# Side-chain swaps in a minibinder against a polygalacturonase inhibitor

The target was a polygalacturonase inhibitor 2-like protein from a legume of the IRL clade, possibly just one domain of it. Its site combined an exposed strand edge with a leucine-rich patch formed by a short helix and nearby loops.

Target sequence: MANWDDYDETETEEPEEASLCLMADTKDKELHYIGSRNRLSGKIPASLANLNLAFLDLSRNALEGDASVFFGSKKETQQIVLGNNKFGFDFGKVGLSKNLEKLDLRNNKIYGTLPEGLTALKFLHKLNVSSNNLCGQIPSLRFDETSYAHNKCLCGSPLPPCKT

Starting 71-residue minibinder: MKKEIPISGVLKLKDGREFSSKIAVFEDSDIPEVVKLYLELMEEIAKGNEDDEAVITIKTPDRTYIFRKKN

Predicted starting complex, target first:
Amino acid sequence: MANWDDYDETETEEPEEASLCLMADTKDKELHYIGSRNRLSGKIPASLANLNLAFLDLSRNALEGDASVFFGSKKETQQIVLGNNKFGFDFGKVGLSKNLEKLDLRNNKIYGTLPEGLTALKFLHKLNVSSNNLCGQIPSLRFDETSYAHNKCLCGSPLPPCKT
Amino acid sequence: MKKEIPISGVLKLKDGREFSSKIAVFEDSDIPEVVKLYLELMEEIAKGNEDDEAVITIKTPDRTYIFRKKN
Repeated sequence: MANWDDYDETETEEPEEASLCLMADTKDKELHYIGSRNRLSGKIPASLANLNLAFLDLSRNALEGDASVFFGSKKETQQIVLGNNKFGFDFGKVGLSKNLEKLDLRNNKIYGTLPEGLTALKFLHKLNVSSNNLCGQIPSLRFDETSYAHNKCLCGSPLPPCKT
Repeated sequence: MKKEIPISGVLKLKDGREFSSKIAVFEDSDIPEVVKLYLELMEEIAKGNEDDEAVITIKTPDRTYIFRKKN
């Protein structure tokens, strides 16, 4: 495995394209990339799906698109903090790391339902999915209504009962 | 429980806006891949910016990397 001291040079390729290859250098080095502005594409690189991160905080970055890549039952991730972005994906379809302790998805455009797998998370002590587009019955959990507030059609304790 | 190895990143635009994030991995051997993917993510955040002076700073436990747009 290459270590951080041995970055490859990338100047022989498209210098105007964002180069993600790191230069081989043991000191701070200026590398070329092409910036993005105000159109913060929510296109999370698919290669991130293979990461097993311990902690992830992308909050307050105006990111959009599908962040489901950070979820999965085989991951060991302990904290996922994505609040205050423009992410949109079906939360009911994601798998969940059994090691999750904190899940903060507030203020996004996330839709679908809350996955029942939330009830199996033994270490989960912080959950916030407020201010999204979620619907359906809230699983049997121990969080108060502020965790679920301002969604499209969530129902069931701690919110009012679902219509029968 | 497992050791967490923090990696942080900041994208600074010429107009003063900043975008930041924090990531942690479980193993030192994962740091290179995370730095690579972190750059990919920060590039996507910066994409469409007409700013030719944007700067990405990535901090790992062992060093700081500074990336600038190539002239």

All structures and outcomes here were predicted by computer, and none was tested in the lab.

The binder's second strand paired with the target's Ala54, Phe55 and Asp57, while its helix lay across the leucines. Each mutant was compared with the parent sequence, meaning the best design up to that point.

## 1. Phe67→Tyr

Phe67, in the binder's fourth strand, had no lasting target contact. The swap was computed to be neutral and was not kept. Tyrosine reached target Asp6, with no apparent benefit.

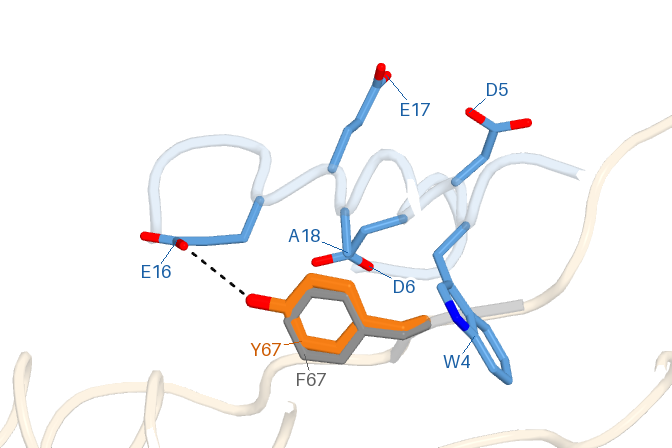
Phe67→Tyr near target Trp4, Asp5 and Asp6, with the old side chain gray, the new one orange and target residues blue. The close-ups each come from a single predicted structure, whose polar contacts are dashed; the text follows the consensus of the predictions, so the two can differ.

## 2. Lys69→Arg

The binder's loop residue Lys69 also lacked a steady partner. Arginine was computed to make little difference, so the parent sequence stood. It preserved the charge and only grazed target Thr26.

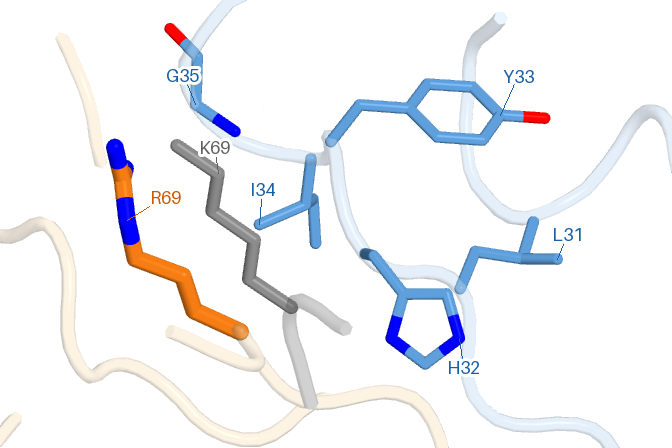
Lys69→Arg near target His32, Tyr33 and Ile34.

## 3. Glu4→Arg

Glu4, in the binder's first strand, rested against target Ala54. This swap was computed to be strongly favorable and entered the parent sequence. Arginine kept that contact and hydrogen-bonded to target Gln78, probably helped by its longer reach. Removing a negative charge near target Glu76 may also have mattered.

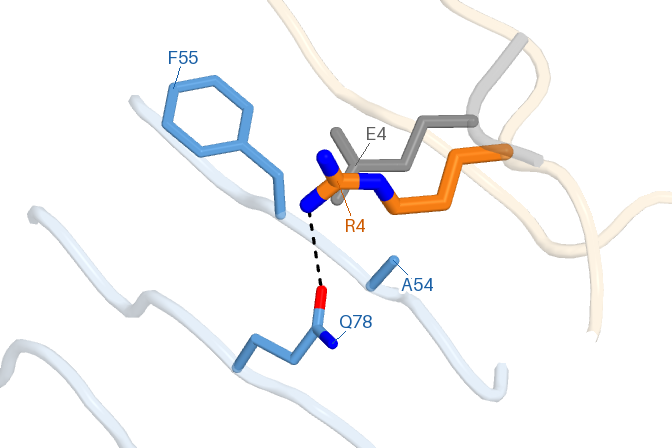
Glu4→Arg with target Ala54, Phe55 and Gln78.

## 4. Phe26→Tyr, Glu40→Arg and Pro61→Phe

Second-strand Phe26 touched target Asn52, Ala54 and Glu76, helix residue Glu40 hydrogen-bonded to target Ser47, and loop residue Pro61 had no regular partner. The combination was computed to be neutral and was set aside.

Tyr26 lost Asn52 but bonded to the Glu76 backbone, Arg40 merely brushed Pro45 and Ser47, and Phe61 stayed clear. Gains and losses may have canceled.

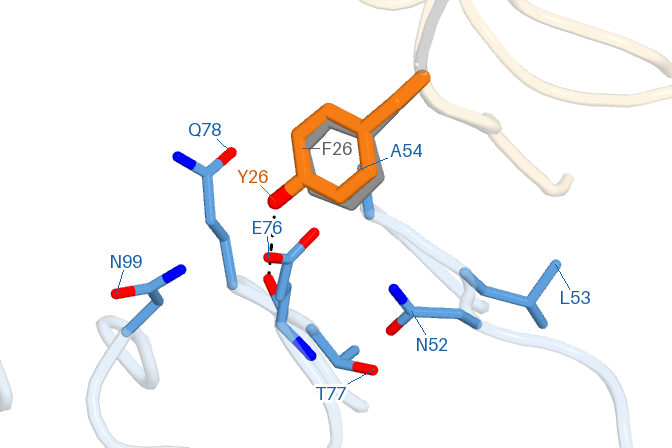
Phe26→Tyr with target Asn52, Ala54 and Glu76.

## 5. Arg17→Lys, Ser21→Ile and Asn49→His

Binder Arg17 and Asn49 both leaned on target Leu40, and Asn49 also bonded to the Ser41 backbone. Second-strand Ser21 skimmed target Asp57 and Leu58. Computed to be unfavorable, this mutant was dropped.

Ile21 settled against Leu58, but Lys17 and His49 lost their hold. Releasing the Leu40 loop plausibly outweighed the gain, although no swap was isolated.

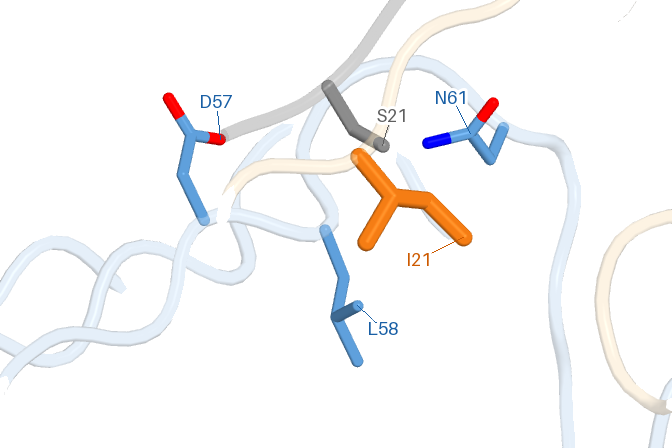
Ser21→Ile with target Asp57, Leu58 and Asn61.

## 6. Gly48→Asn

Gly48, late in the binder's helix, hydrogen-bonded to target Ser41 through its backbone. The swap was computed to be favorable and was carried forward.

Asparagine bonded to both the backbone and side chain of Ser41 and touched Gly42, while binder Leu11 reached target Leu40. An amide can both donate and accept hydrogen bonds, which likely suited this polar loop.

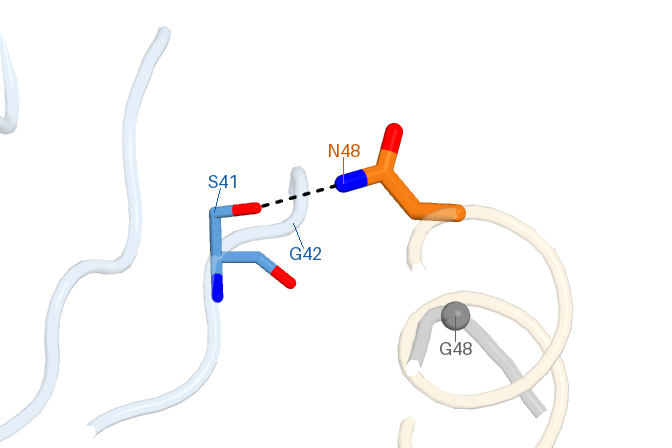
Gly48→Asn with target Ser41 and Gly42.

## 7. Glu44→Val

Glu44, in the binder's helix, lay against target Pro45. Valine was computed to be strongly unfavorable and was discarded.

Pro45 stayed in contact, but binder Leu11 left target Leu40 and binder Ser20 lost its backbone bond to target Asn61. Valine's branching suits helices poorly and may have disturbed the fit.

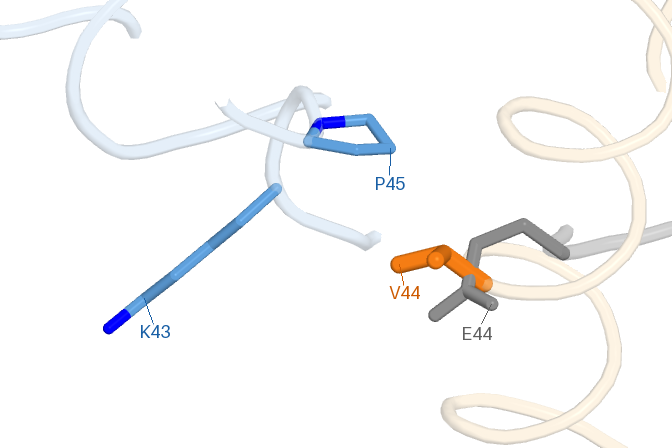
Glu44→Val with target Lys43 and Pro45.

## 8. Leu41→Phe

From the binder's helix, Leu41 touched target Ile44, Pro45 and Leu48. The swap was computed to be roughly neutral, leaving the parent sequence unchanged.

The ring additionally reached target Leu58 and Phe70, and its backbone bonded to Ser47. However, binder Leu11, Leu13 and Arg17 all came off target Leu40, perhaps offsetting the fuller pocket.

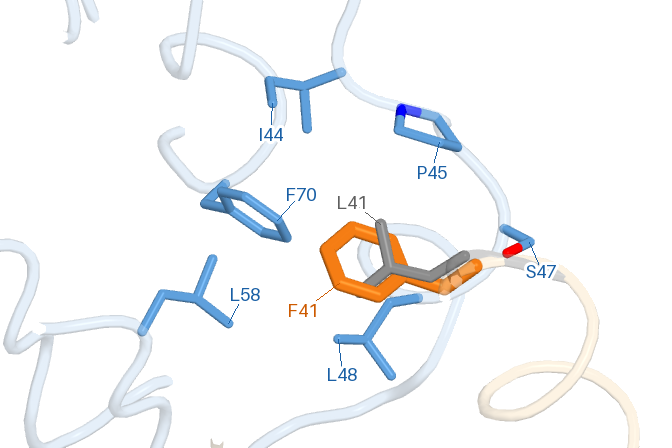
Leu41→Phe among target Ile44, Pro45, Leu48, Leu58 and Phe70.

## 9. Ala24→Ser, Glu43→Lys and Phe67→Gln

Binder Ala24 paired through its backbone with target Ala54 and Phe55, helix residue Glu43 had no steady contact, and Phe67 grazed target Leu22. Together the swaps were computed to be strongly unfavorable, and none was retained.

Ser24 preserved the pairing, Lys43 met target Trp4, and Gln67 bonded to target Asp6. Meanwhile binder Ile23, Glu40 and Leu41 lost target Leu53, Ser47 and Leu48, respectively. Peripheral gains seemingly could not replace central contacts, but the responsible swap was unclear.

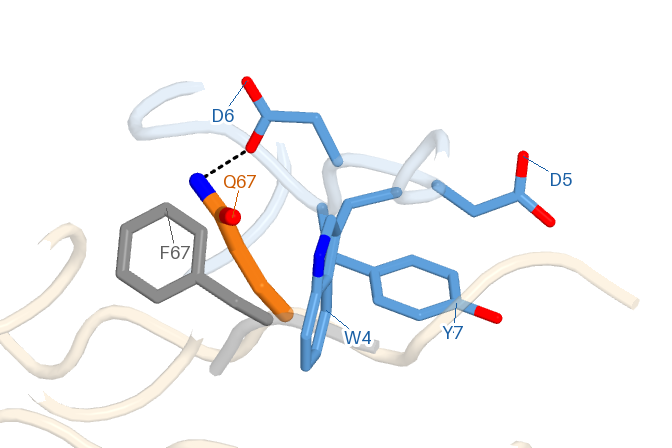
Phe67→Gln near target Trp4, Asp6 and Tyr7.

## 10. Leu13→Phe, Glu44→Lys and Thr60→Pro

Binder Leu13 touched target Leu40, Glu44 touched target Pro45, and third-strand Thr60 had no lasting partner. This mutant, computed to be strongly unfavorable, went no further.

Lys44 still met Pro45 and Pro60 remained clear, but Phe13 and binder Leu11 both left Leu40. That loss, the charge reversal or a strand-disrupting proline could each have contributed.

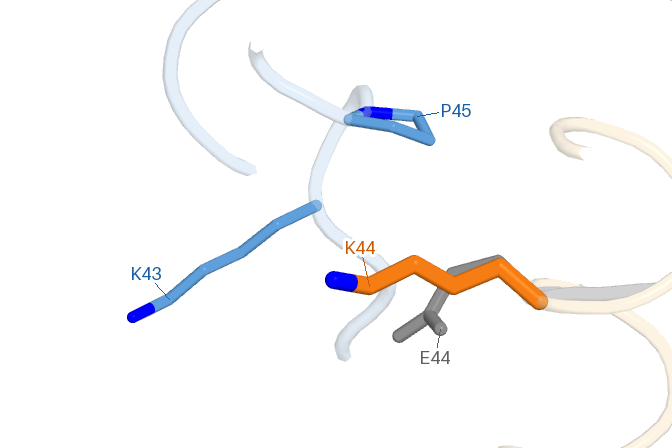
Glu44→Lys with target Lys43 and Pro45.

## 11. Phe19→Tyr, Lys22→Ser and Ile23→Leu

In the binder's second strand, Phe19 contacted target Leu40, Asn61 and Leu63, Lys22 paired with the Asp57 backbone, and Ile23 touched Leu53 and Leu56. The set was computed to be strongly unfavorable and was rejected.

The binder adopted a different pose. Ser22 kept its pairing, but Tyr19 held only Asn61 and Leu23 only Leu56. Lost hydrophobic packing was a likely cause, though no single swap could be blamed.

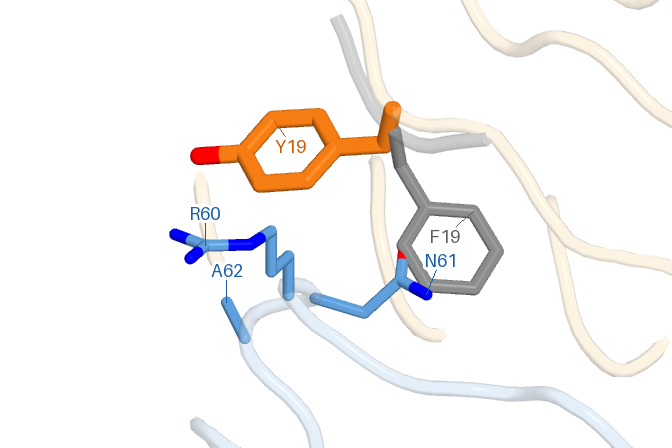
Phe19→Tyr near target Arg60, Asn61 and Ala62.

## 12. Pro6→Val

Pro6, in the binder's first strand, made no consistent target contact. Valine was computed to be unfavorable, so proline stayed. The new side chain scarcely reached target Phe55, while binder Ser20 and Asn48 lost bonds to target Asn61 and the Ser41 backbone. Proline's rigidity may have helped position the sheet.

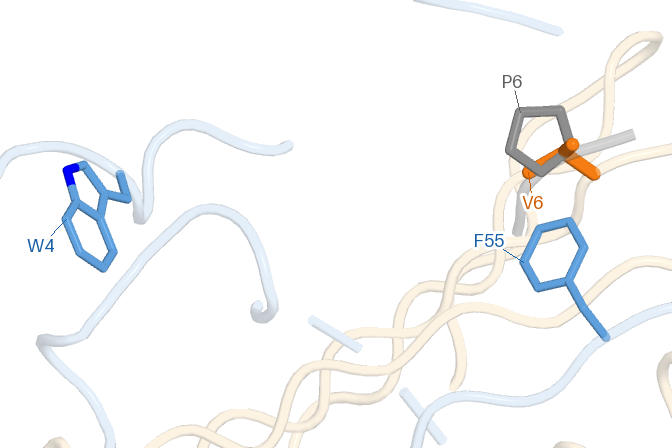
Pro6→Val near target Trp4 and Phe55.

## 13. Leu39→Phe

Leu39, in the binder's helix, had no steady target partner. The swap was computed to be unfavorable and was not adopted. Phenylalanine found no partner either, and binder Leu11 slipped off target Leu40. The contacts offered little further explanation.

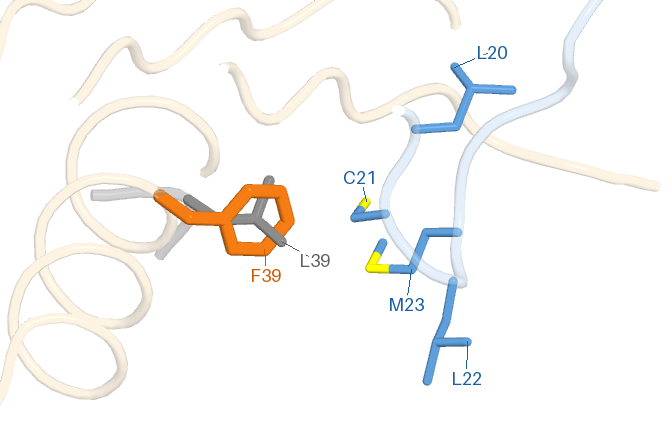
Leu39→Phe near target Leu20, Cys21 and Leu22.

## 14. Glu18→Lys

Second-strand Glu18 lightly touched target Gly35, Asn38, Leu40 and Asn61. Reversing its charge was computed to have little effect, and the parent sequence remained. Lysine only brushed Asn38 and Leu40, suggesting a tolerant edge position.

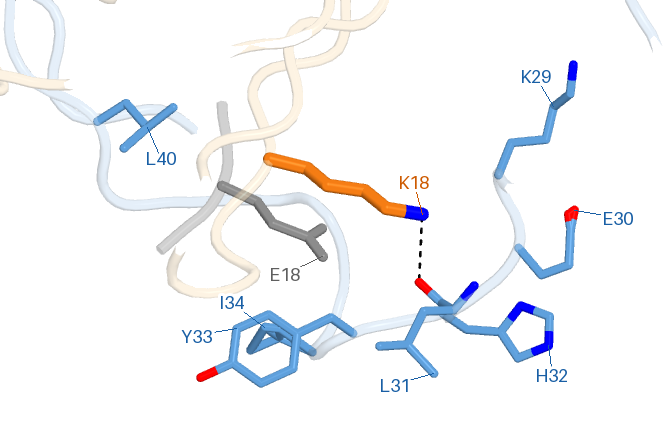
Glu18→Lys near target Tyr33, Ile34 and Leu40.

## 15. Leu37→Gln

Leu37, in the binder's helix, sat against target Ser47 and Leu51. Glutamine was computed to be strongly unfavorable and was abandoned.

It kept both contacts and even hydrogen-bonded to Ser47, but binder Ile23 lost target Leu56 and binder Ser20 lost its Asn61 bond. Burying a polar amide beside Leu51 probably cost more than the new bond returned.

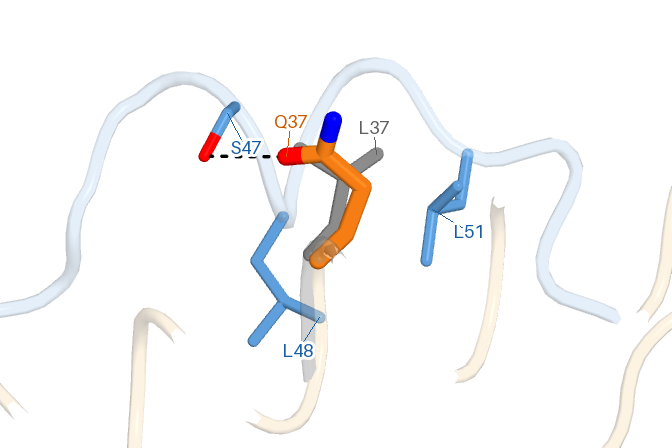
Leu37→Gln with target Ser47, Leu48 and Leu51.

## 16. Pro32→Tyr

Pro32, near the start of the binder's helix, lay away from the target. This mutant was computed to be unfavorable and was passed over. Tyrosine made no steady contact, and binder Leu11 and Ser20 lost target Leu40 and Asn61. Proline often suits a helix's first turn, so the effect may have been indirect.

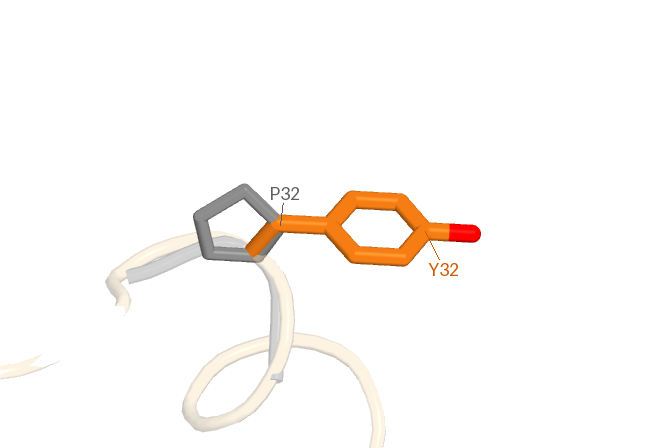
Pro32→Tyr, with no target residue close enough to draw.

## 17. Phe19→Met, Leu39→Phe and Leu41→Phe

Binder Phe19 touched target Leu40, Asn61 and Leu63, Leu39 had no regular contact, and Leu41 met target Ile44, Pro45 and Leu48. The combination was computed to be favorable and became the parent sequence.

Met19 kept its predecessor's partners, Phe39 stayed clear, and Phe41 again reached target Leu58 and Phe70. Binder Leu11 and Leu13 left target Leu40, but this time Arg17 held on and bonded to the target's Arg39 backbone.

Alone, Phe39 had been unfavorable and Phe41 neutral. Flexible methionine may have accommodated the larger ring at 41, but it was never tried separately, so the credit belonged to the set.

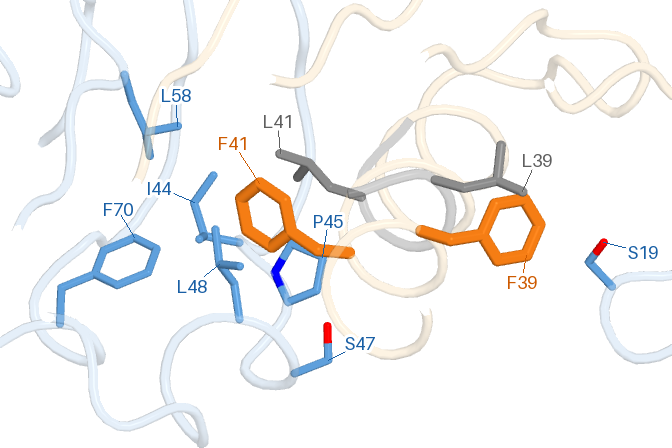
Leu41→Phe and Leu39→Phe, with target Ile44, Pro45, Leu48, Leu58 and Phe70.

## What this target wants from a binder

The best design carried Glu4→Arg, Phe19→Met, Leu39→Phe, Leu41→Phe and Gly48→Asn. It was computed to be far more favorable than the start, with a confidently predicted interface.

Final sequence: MKKRIPISGVLKLKDGREMSSKIAVFEDSDIPEVVKLYFEFMEEIAKNNEDDEAVITIKTPDRTYIFRKKN

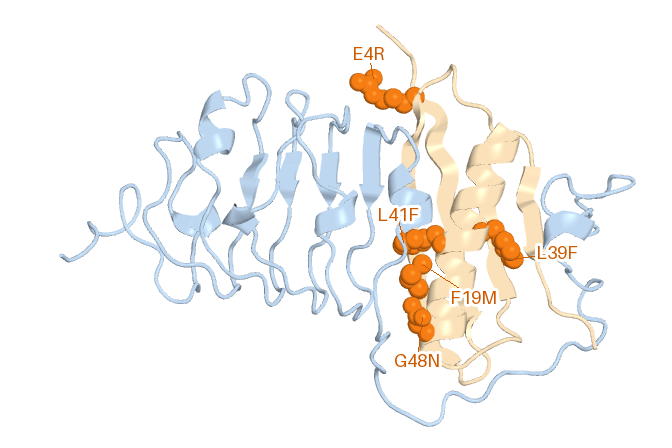
The final complex, with the target pale blue, the binder pale orange and the changed side chains as orange spheres.

The predictions favored a binder strand paired with the target's edge, using the backbones of positions 20, 22 and 24 against Asn61, Asp57, Phe55 and Ala54. Beside it they favored hydrophobic side chains: Met19 on target Leu40 and Leu63, Ile23 on Leu48 and Leu53, Leu37 on Leu51, and, in combination with the other swaps, Phe41 reaching Leu58 and Phe70.

At the rim, they favored polar groups with specific partners, notably binder Arg4 for target Gln78 and binder Asn48 and Asn49 for the target loop from Ser41 to Lys43.

They argued against glutamine at binder position 37, valine at 44, and the tested replacements for Pro6 and Pro32. Extra contacts with the target's N-terminal stretch came with no predicted gain, so the central packing and strand pairing looked more worth protecting.